Researcher: The surface this antibody Fv covers is a short helix, its flanking loops and nearby strands on a JAB1/MPN/MOV34 metalloenzyme domain-containing protein from Sphingomonadales.

Target: MWVMEIEVTSAVLKRLRSEAERAAPEECCGILLGGGNSIADALPAANVAQDPRRHFEVDPQTLVDAHRAARAGGPEVAGYYHSHPMGPAFPSATDRAMASGDGRIWAIIGKDDVTFWRDGEEGFLRLSCRLRER

Starting Fv: VH: QVQLVQSGGGLVKPGGSLRLSCAASGFTLSNYQMSWIRQAPGKGLEWVSDIFQDGNIIEYADFVKGRLTISRDNVKNSMYLHMNSLRVEDTAVYYCARIGGRRYVWGQGTLVTVSA VL: EIVMTQSPGTLSLSPGETATLSCRASQMLDDYAIAWYQQRRGQAPRLLIYGDTKRATDTPDRFRGSGSGTDFILTISRLEPEDFAVYYCQYESDFRMTFGQGTKLEIK

The two are predicted to dock like this:
């Protein structure tokens, strides 16, 4: 009943997996673009965390630019992604601490899977994913 | 109204077994990371175990050594702590908790007493 | 293995005063790894602070978390009678939790 579904394009999934492989053993990160329940693009960002092997921090300029583009009529910022190269595709304590409860989508890329979460006021809620060509 | 209601505690002899229950209402338990945390009389909090949203990942504290196992029944919207080979040092109040976000939800605690 | 050591063990103060509770880690911790809990007598713990400094839901603004690395502090300004309780710091990493032994804040 409480499980929510999102739509993700195959291109986004391929991009996320490729970015995670490229960055390992460091965490990759970036921005998900689309609507409230749909992810149509992913925008890679530099991980500017002090220890990128254990944490991620999206480059602030990339985030500001994505919001400016959305205000100018471009795609909305639907959420964020990052990888756990050494761990499961589940939110860590640090992920929970950094989450603001703003309803945005988080994608987490683990070794064997990509998982999607809604950042709710009551915590991360696991989302089911439906693949879409557009 | 969101709550966790615990049951199943009691007095048991060393080497014995017990099952603690934690029933959720007002939310779907399997959508959240859930935790067992215990507190021996007069002592501090001690983490026991977590079960993650789809049940694929379960973590235990080192002291558990296979004696305590966590499980979940999605139909009953409940989780359990199966306790075996209990020792006197396992005497504690056991709390279940929903982890996540800016608010954790706690059960009321269940006392387990292990004595000869 | 990381050990969290809290000090003092007991702190005796009067309402209206400011409490300073310390939590020391046995090694450098990553940012955003610390939470603070309040436990009143006979009650389950309550999350007060997470991510080192962020107040949980319904945490009054008189509760402030600070510190980094190995030294973390919970400051409680303008103590109210309901603030006299036991406080725990907690570190969480790699999906595992470690609690400090607690500081009892009691009325003088």
């Amino acid at each position: 009943m409480w499980v929510m579904e999102i739509e993700v394009t195959s291109a986004v999934l391929k991009r996320l997996r490729s970015e995670a492989e490229r960055a390992a053993p460091e965490e990759c990160c970036g921005i998900l673009l689309g609507g409230g329940n749909s992810i149509a693009d992913a925008l890679p960002a530099a991980n500017v965390a002090q220890d990128p092997r254990r944490h991620f921090e999206v480059d602030p300029q990339t985030l500001v630019d994505a919001h400016r583009a959305a205000r100018a009529g471009g795609p909305e910022v639907a959420g964020y992604y990052h990888s756990h190269p050494m761990g499961p595709a589940f939110p860590s304590a640090t992920d929970r601490a950094m989450a603001s409860g703003d309803g945005r989508i988080w994608a987490i890329i683990g070794k064997d899977d990509v998982t999607f979460w809604r950042d709710g006021e009551e915590g991360f809620l696991r989302l089911s994913c439906r693949l879409r060509e557009r | 109204q969101v709550q966790l209601v615990q049951s199943g505690g009691g007095l048991v002899k060393p080497g014995g077994s017990l099952r603690l229950s934690c029933a959720a209402s007002g939310f779907t338990l399997s959508n959240y990371q859930m935790s067992w945390i215990r507190q021996a009389p007069g002592k501090g909090l001690e983490w026991v175990s977590d079960i993650f949203q789809d049940g694929n990942i379960i973590e235990y504290a080192d002291f558990v050594k296979g004696r305590l196992t966590i499980s979940r029944d999605n139909v009953k919207n409940s989780m359990y702590l199966h306790m075996n080979s209990l020792r006197v040092e396992d005497t504690a109040v056991y709390y279940c908790a929903r982890i996540g976000g800016r608010r954790y939800v706690w059960g009321q605690g269940t006392l387990v007493t292990v004595s000869a | 293995e990381i050990v969290m050591t809290q000090s003092p063990g007991t702190l005796s103060l009067s309402p209206g005063e400011t409490a300073t509770l310390s939590c020391r880690a046995s090694q450098m911790l990553d940012d955003y790894a610390i939470a603070w809990y309040q436990q009143r007598r006979g009650q389950a713990p309550r999350l007060l602070i997470y991510g080192d400094t962020k107040r949980a839901t319904d945490t009054p603004d008189r509760f402030r978390g600070s510190g980094s690395g190995t030294d973390f502090i919970l400051t409680i300004s303008r103590l109210e009678p309901e603030d006299f309780a036991v406080y725990y710091c907690q570190y969480e990493s790699d999906f595992r939790m470690t609690f400090g032994q607690g500081t009892k804040l009691e009325i003088k």

Modeller: Everything said here about structures and binding is computed, not measured. Numbering runs sequentially along each chain. Antibody residues are marked heavy or light, and all others are the target's. The heavy chain reaches Phe90, Arg96, Trp117, Glu122 and Leu125, while the light chain meets Arg54, Pro88 and the helix from Ala93 to Met98. Each mutant is compared with the template, the best design so far.

Researcher: Does the mutant with heavy glutamine 33 to arginine, heavy asparagine 56 to aspartate and light phenylalanine 95 to tyrosine lose or gain affinity?

Modeller: It gains predicted affinity and becomes the template. In CDR-L3, light Phe95 touches only Pro88, whereas tyrosine also packs against Phe90, Pro91 and Ser92 and hydrogen-bonds to the Phe90 backbone. Heavy Arg103 gains a salt bridge to Glu122. Heavy position 33 trades a hydrogen bond with Arg96 for a nearby like charge, and heavy 56 makes no lasting contact either way. The tyrosine is a plausible contributor, but no substitution is isolated.

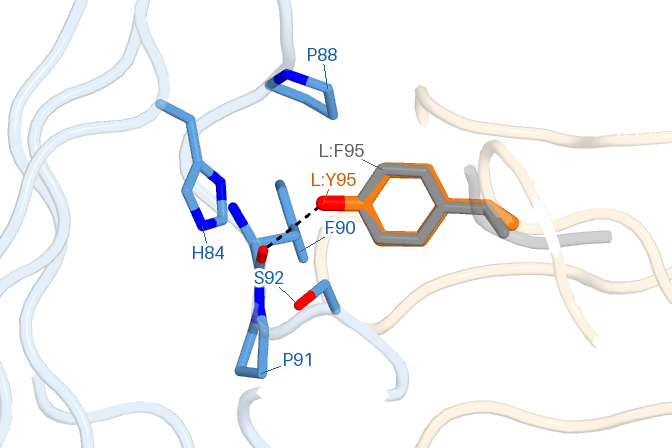
Light phenylalanine 95 to tyrosine beside target His84, Pro88 and Phe90 to Ser92, with the old side chain gray, the new one orange and the target blue. Throughout, dashed lines are the polar contacts of just the one model drawn; the text counts only contacts that most of the models share.

Researcher: Tell me whether light aspartate 52 to asparagine gains or loses affinity.

Modeller: It gains in the prediction and is carried forward. Neither side chain at this CDR-L2 position holds onto the target, so the effect is presumably indirect. Light Asp30 exchanges its Arg54 salt bridge for packing and a hydrogen bond with His55, and heavy Ile99 settles against Arg96.

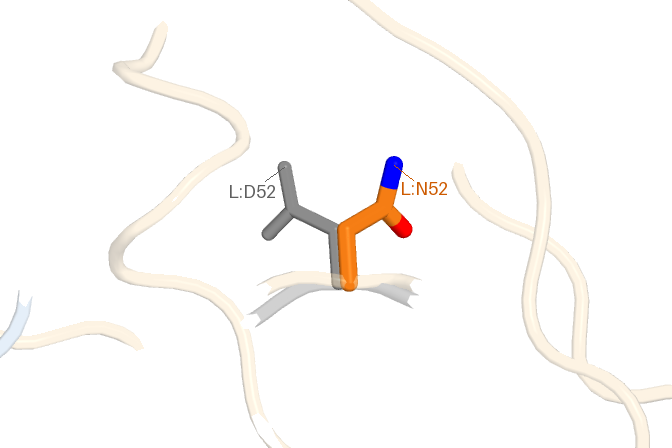
Light aspartate 52 to asparagine, with no target residue close enough to draw.

Researcher: Does heavy aspartate 54 to alanine help or hurt?

Modeller: Neither, as modelled, so the template stays. Both residues merely graze Arg126 from CDR-H2, suggesting that the acid contributes little. Heavy Ile99 loses its Arg96 contact at no evident cost.

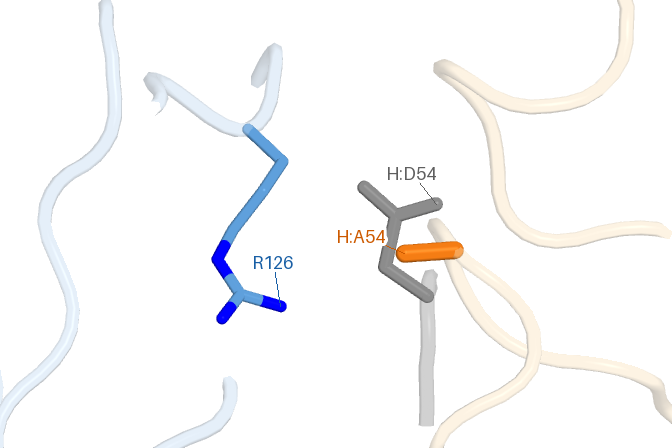
Heavy aspartate 54 to alanine near target Arg126.

Researcher: Is combining heavy tyrosine 32 to glutamate, light aspartate 30 to glutamate and light tyrosine 95 to phenylalanine an upgrade or a downgrade?

Modeller: A large predicted downgrade, with no reliable placement on the target. In the template, heavy Tyr32 rests on Leu125, light Asp30 hydrogen-bonds to His55 and Thr94, and light Tyr95 to His84 and the Phe90 backbone. Putting a charge beside leucine, lengthening the acid or removing the hydroxyl could each cost something.

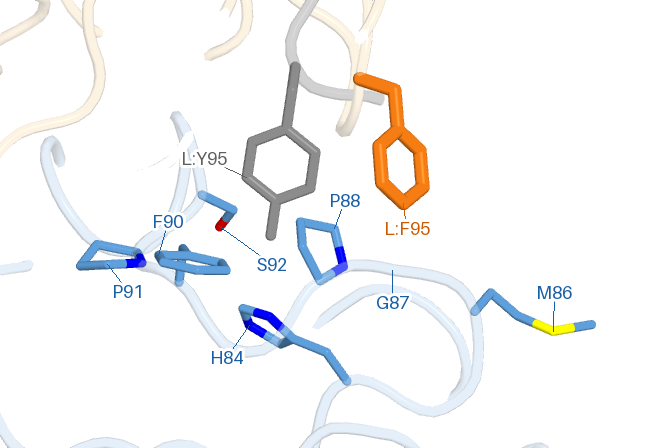
Light tyrosine 95 to phenylalanine beside target His84, Pro88, Phe90 and neighbouring loop residues.

Researcher: With heavy arginine 33 to leucine, heavy arginine 103 to glutamine and light tyrosine 95 to serine, is affinity lost or gained?

Modeller: The prediction is a loss. Light Ser95 gives up all the tyrosine's contacts, probably being too short, and heavy Gln103 drops the Glu122 salt bridge. Heavy Leu33 removes the like charge beside Arg96 but hardly reaches it, and any relief is outweighed.

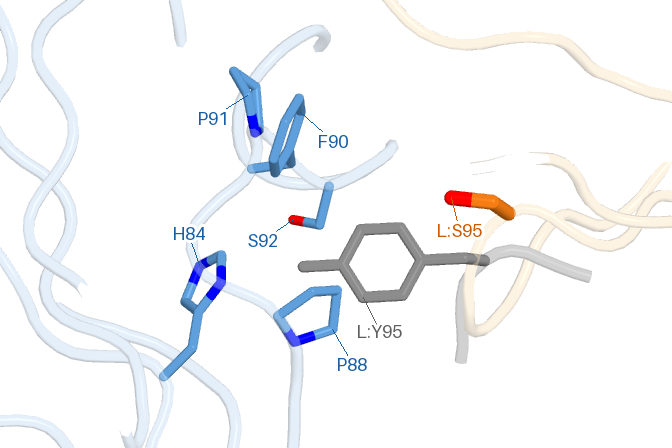
Light tyrosine 95 to serine beside target His84, Pro88 and Phe90 to Ser92.

Researcher: Tell me how affinity responds to heavy arginine 102 to lysine, heavy tyrosine 104 to histidine and light tyrosine 32 to leucine.

Modeller: Predicted affinity is about unchanged, and the template stands. Light Leu32 covers Thr94, Ala97 and Met98 as the tyrosine does, so a nonpolar side chain may suffice there. Heavy Lys102 adds a hydrogen bond to the Ser100 backbone, while heavy His104 loses only a glancing contact with Arg96.

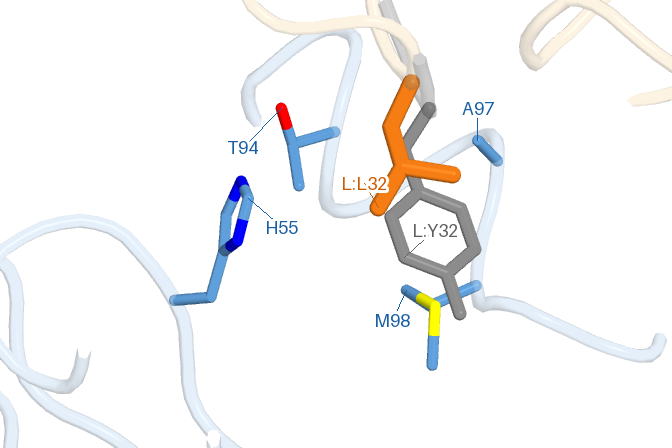
Light tyrosine 32 to leucine beside target His55, Thr94, Ala97 and Met98.

Researcher: Does heavy aspartate 54 to proline help or hurt?

Modeller: Neither, by the prediction, so it is not kept. Like aspartate and alanine, proline only brushes Arg126, and heavy Ile99 again slips off Arg96. The loop appears to tolerate even a constrained backbone here.

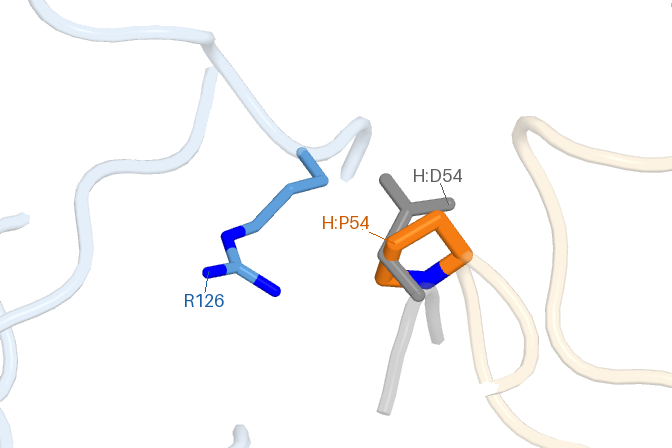
Heavy aspartate 54 to proline near target Arg126.

Researcher: Is heavy phenylalanine 52 to tyrosine an upgrade or a downgrade?

Modeller: A predicted downgrade. Both rings pack against Phe90, but heavy Ile99 loses Arg96 and light Glu92 loses its hydrogen bond to the Ala93 backbone. The added hydroxyl may fit poorly in this nonpolar contact, though the local contacts do not show why.

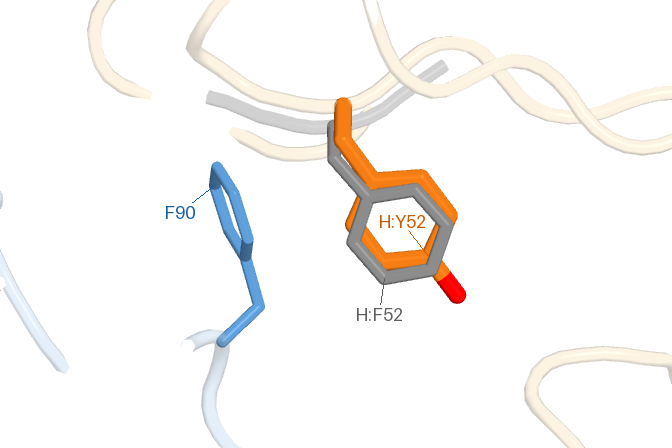
Heavy phenylalanine 52 to tyrosine beside target Phe90.

Researcher: Do heavy arginine 33 to asparagine, heavy arginine 103 to isoleucine and light glutamate 92 to histidine together lose or gain affinity?

Modeller: They lose a great deal of predicted affinity, leaving the binding geometry uncertain. Heavy position 33 sheds its charge beside Arg96, but two salt bridges also lose their antibody partners: heavy Arg103 with Glu122, and light Glu92 with Arg96. Either loss could matter.

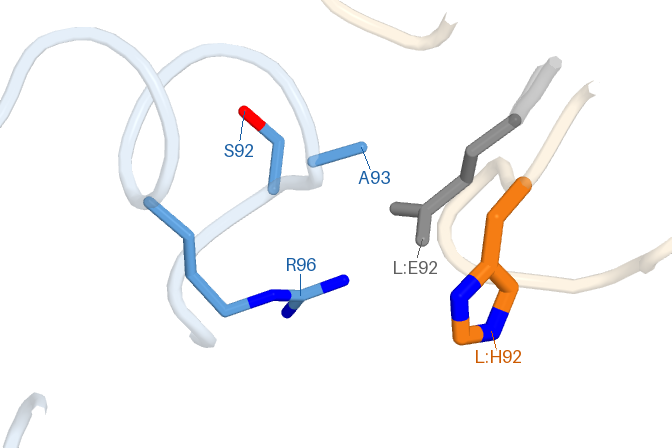
Light glutamate 92 to histidine beside target Ser92, Ala93 and Arg96.

Researcher: Tell me whether light glycine 51 to arginine gains or loses affinity.

Modeller: It is expected to lose heavily, and no convincing complex emerges. This CDR-L2 glycine just touches Ala97. Arginine may crowd the helix, bring an unwelcome charge toward Arg96 or strain a loop that needs glycine.

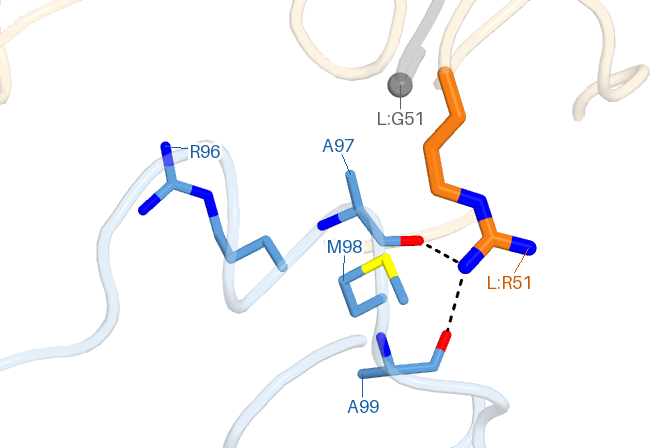
Light glycine 51 to arginine beside target Arg96 to Ala99.

Researcher: Do heavy tyrosine 32 to valine, light tyrosine 50 to aspartate and light glutamate 92 to valine help or hurt?

Modeller: They hurt badly in the prediction, with no dependable docking. They remove the rings covering Leu125 and Ala97, the latter supplied by the light framework, as well as the acid paired with Arg96. The damage cannot be assigned to any one substitution.

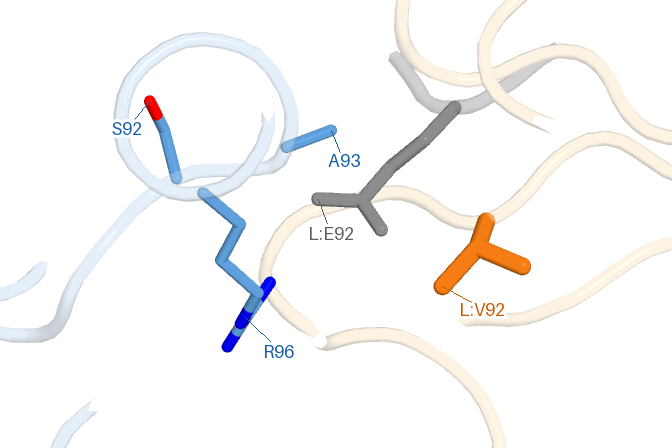
Light glutamate 92 to valine beside target Ser92, Ala93 and Arg96.

Researcher: Is light glutamate 92 to tyrosine, alone, an upgrade or a downgrade?

Modeller: A severe predicted downgrade, again without a trustworthy placement. The glutamate packs against Ala93, hydrogen-bonds to its backbone and forms a salt bridge with Arg96. A carboxylate suits both an arginine and the exposed amides at a helix's start. Losing it is a likely explanation, and would fit the histidine and valine mutants too.

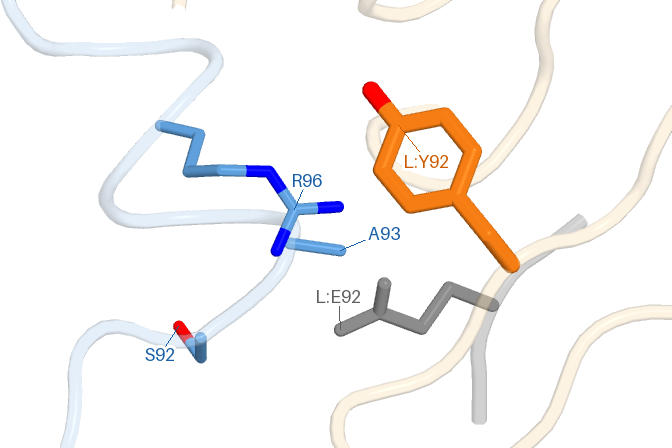
Light glutamate 92 to tyrosine beside target Ser92, Ala93 and Arg96.

Researcher: Does the mutant with heavy isoleucine 57 to proline, heavy arginine 103 to asparagine and light aspartate 30 to glutamate lose or gain affinity?

Modeller: It loses predicted affinity. Heavy Pro57 still meets Phe90, but heavy Asn103 gives up the Glu122 salt bridge. The longer light Glu30 pairs with Arg54 in place of His55 and Thr94, and light Glu92 loses its backbone hydrogen bond. The new ion pair apparently does not compensate.

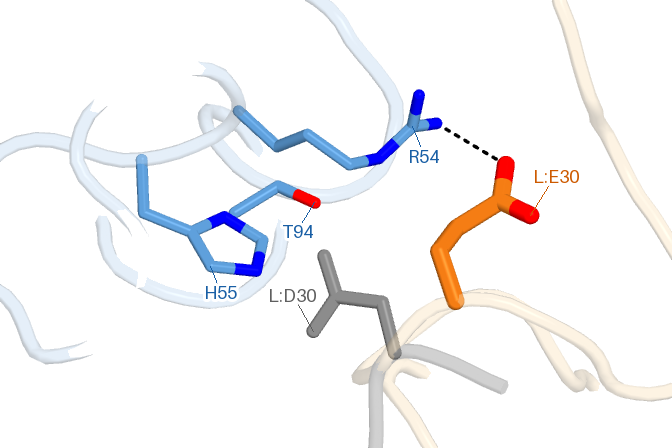
Light aspartate 30 to glutamate beside target Arg54, His55 and Thr94.

Researcher: Tell me whether heavy isoleucine 57 to tyrosine gains or loses affinity.

Modeller: It gains computed affinity and becomes the template. Isoleucine at this CDR-H2 position reaches only Phe90, while tyrosine spans Pro88 as well, and heavy Asp54 now also lies against Phe90. Aromatic rings pack well against proline and phenylalanine, so broader coverage probably explains the gain.

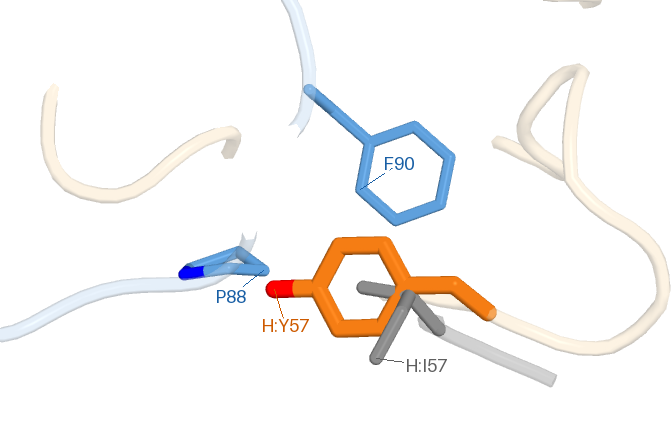
Heavy isoleucine 57 to tyrosine beside target Pro88 and Phe90.

Researcher: Do heavy arginine 98 to tyrosine, heavy arginine 103 to tryptophan and heavy tyrosine 104 to tryptophan help or hurt?

Modeller: They are predicted to hurt. Both CDR-H3 salt bridges to Glu122 disappear. Heavy Tyr98 hydrogen-bonds to its backbone instead, and heavy Trp103 packs against it and bonds to the Glu121 backbone. Heavy Trp104 finds no stable contact, and heavy Gly100 loses a backbone hydrogen bond to Arg96. This acidic loop seems to prefer positive charge to aromatic bulk.

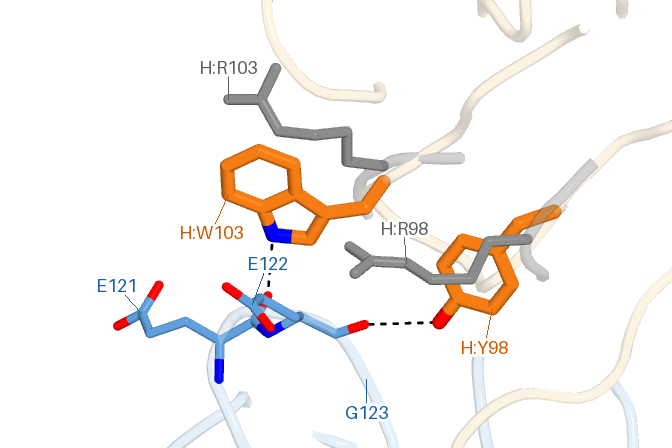
Heavy arginine 103 to tryptophan and arginine 98 to tyrosine beside target Glu121, Glu122 and Gly123.

Researcher: Is combining heavy phenylalanine 52 to leucine, heavy aspartate 54 to glycine and light tyrosine 32 to leucine an upgrade or a downgrade?

Modeller: Neither; it is a predicted sideways move, and the template stays. Heavy Leu52 keeps the Phe90 contact, heavy Gly54 loses it, and light Leu32 retains His55, Thr94 and Ala97 while adding Met98. Heavy Gln53 gains a hydrogen bond to the Phe124 backbone and light Asp30 a salt bridge to Arg54. These may offset the lost hydrogen bonds from heavy Gly100 to Arg96 and light Tyr95 to His84.

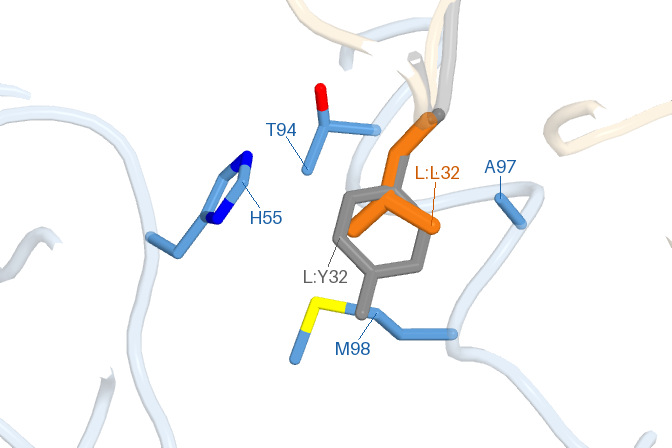
Light tyrosine 32 to leucine beside target His55, Thr94, Ala97 and Met98.

Researcher: Which design is best overall?

Modeller: The one carrying heavy Arg33, Asp56 and Tyr57 with light Asn52 and Tyr95. It is predicted to bind far better than the start, with a confidently modelled interface.

Final Fv: VH: QVQLVQSGGGLVKPGGSLRLSCAASGFTLSNYRMSWIRQAPGKGLEWVSDIFQDGDYIEYADFVKGRLTISRDNVKNSMYLHMNSLRVEDTAVYYCARIGGRRYVWGQGTLVTVSA VL: EIVMTQSPGTLSLSPGETATLSCRASQMLDDYAIAWYQQRRGQAPRLLIYGNTKRATDTPDRFRGSGSGTDFILTISRLEPEDFAVYYCQYESDYRMTFGQGTKLEIK

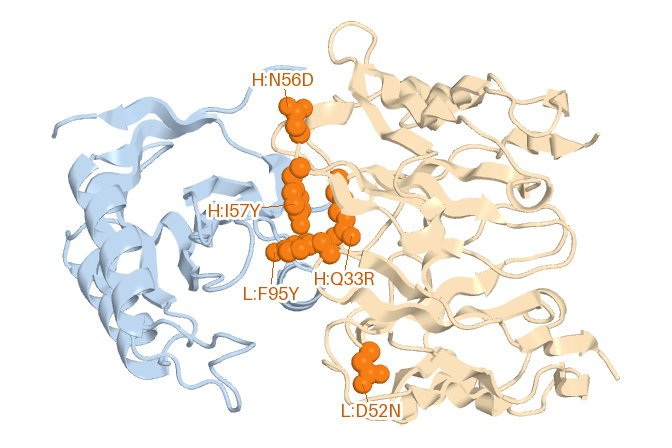
The whole final complex, with the target pale blue, the binder pale orange and side chains that differ from the start as orange spheres.

Researcher: What does this target want from a binder?

Modeller: The predictions favor tyrosines at heavy 57 and light 95 over the Pro88 and Phe90 loop, with a nonpolar residue at heavy 52. They favor glutamate at light 92 for Ala93 and Arg96, and arginines at heavy 98 and 103 for Glu122, although those arginines change only alongside other substitutions. The same caution applies to keeping light Asp30 by His55, light Tyr50 on Ala97 and heavy Tyr32 on Leu125.

Asparagine is preferred to aspartate at light 52, light 32 accepts tyrosine or leucine, and heavy 54 is permissive. The predictions argue against arginine at light 51, tyrosine at heavy 52 and, most consistently, giving up the acid at light 92.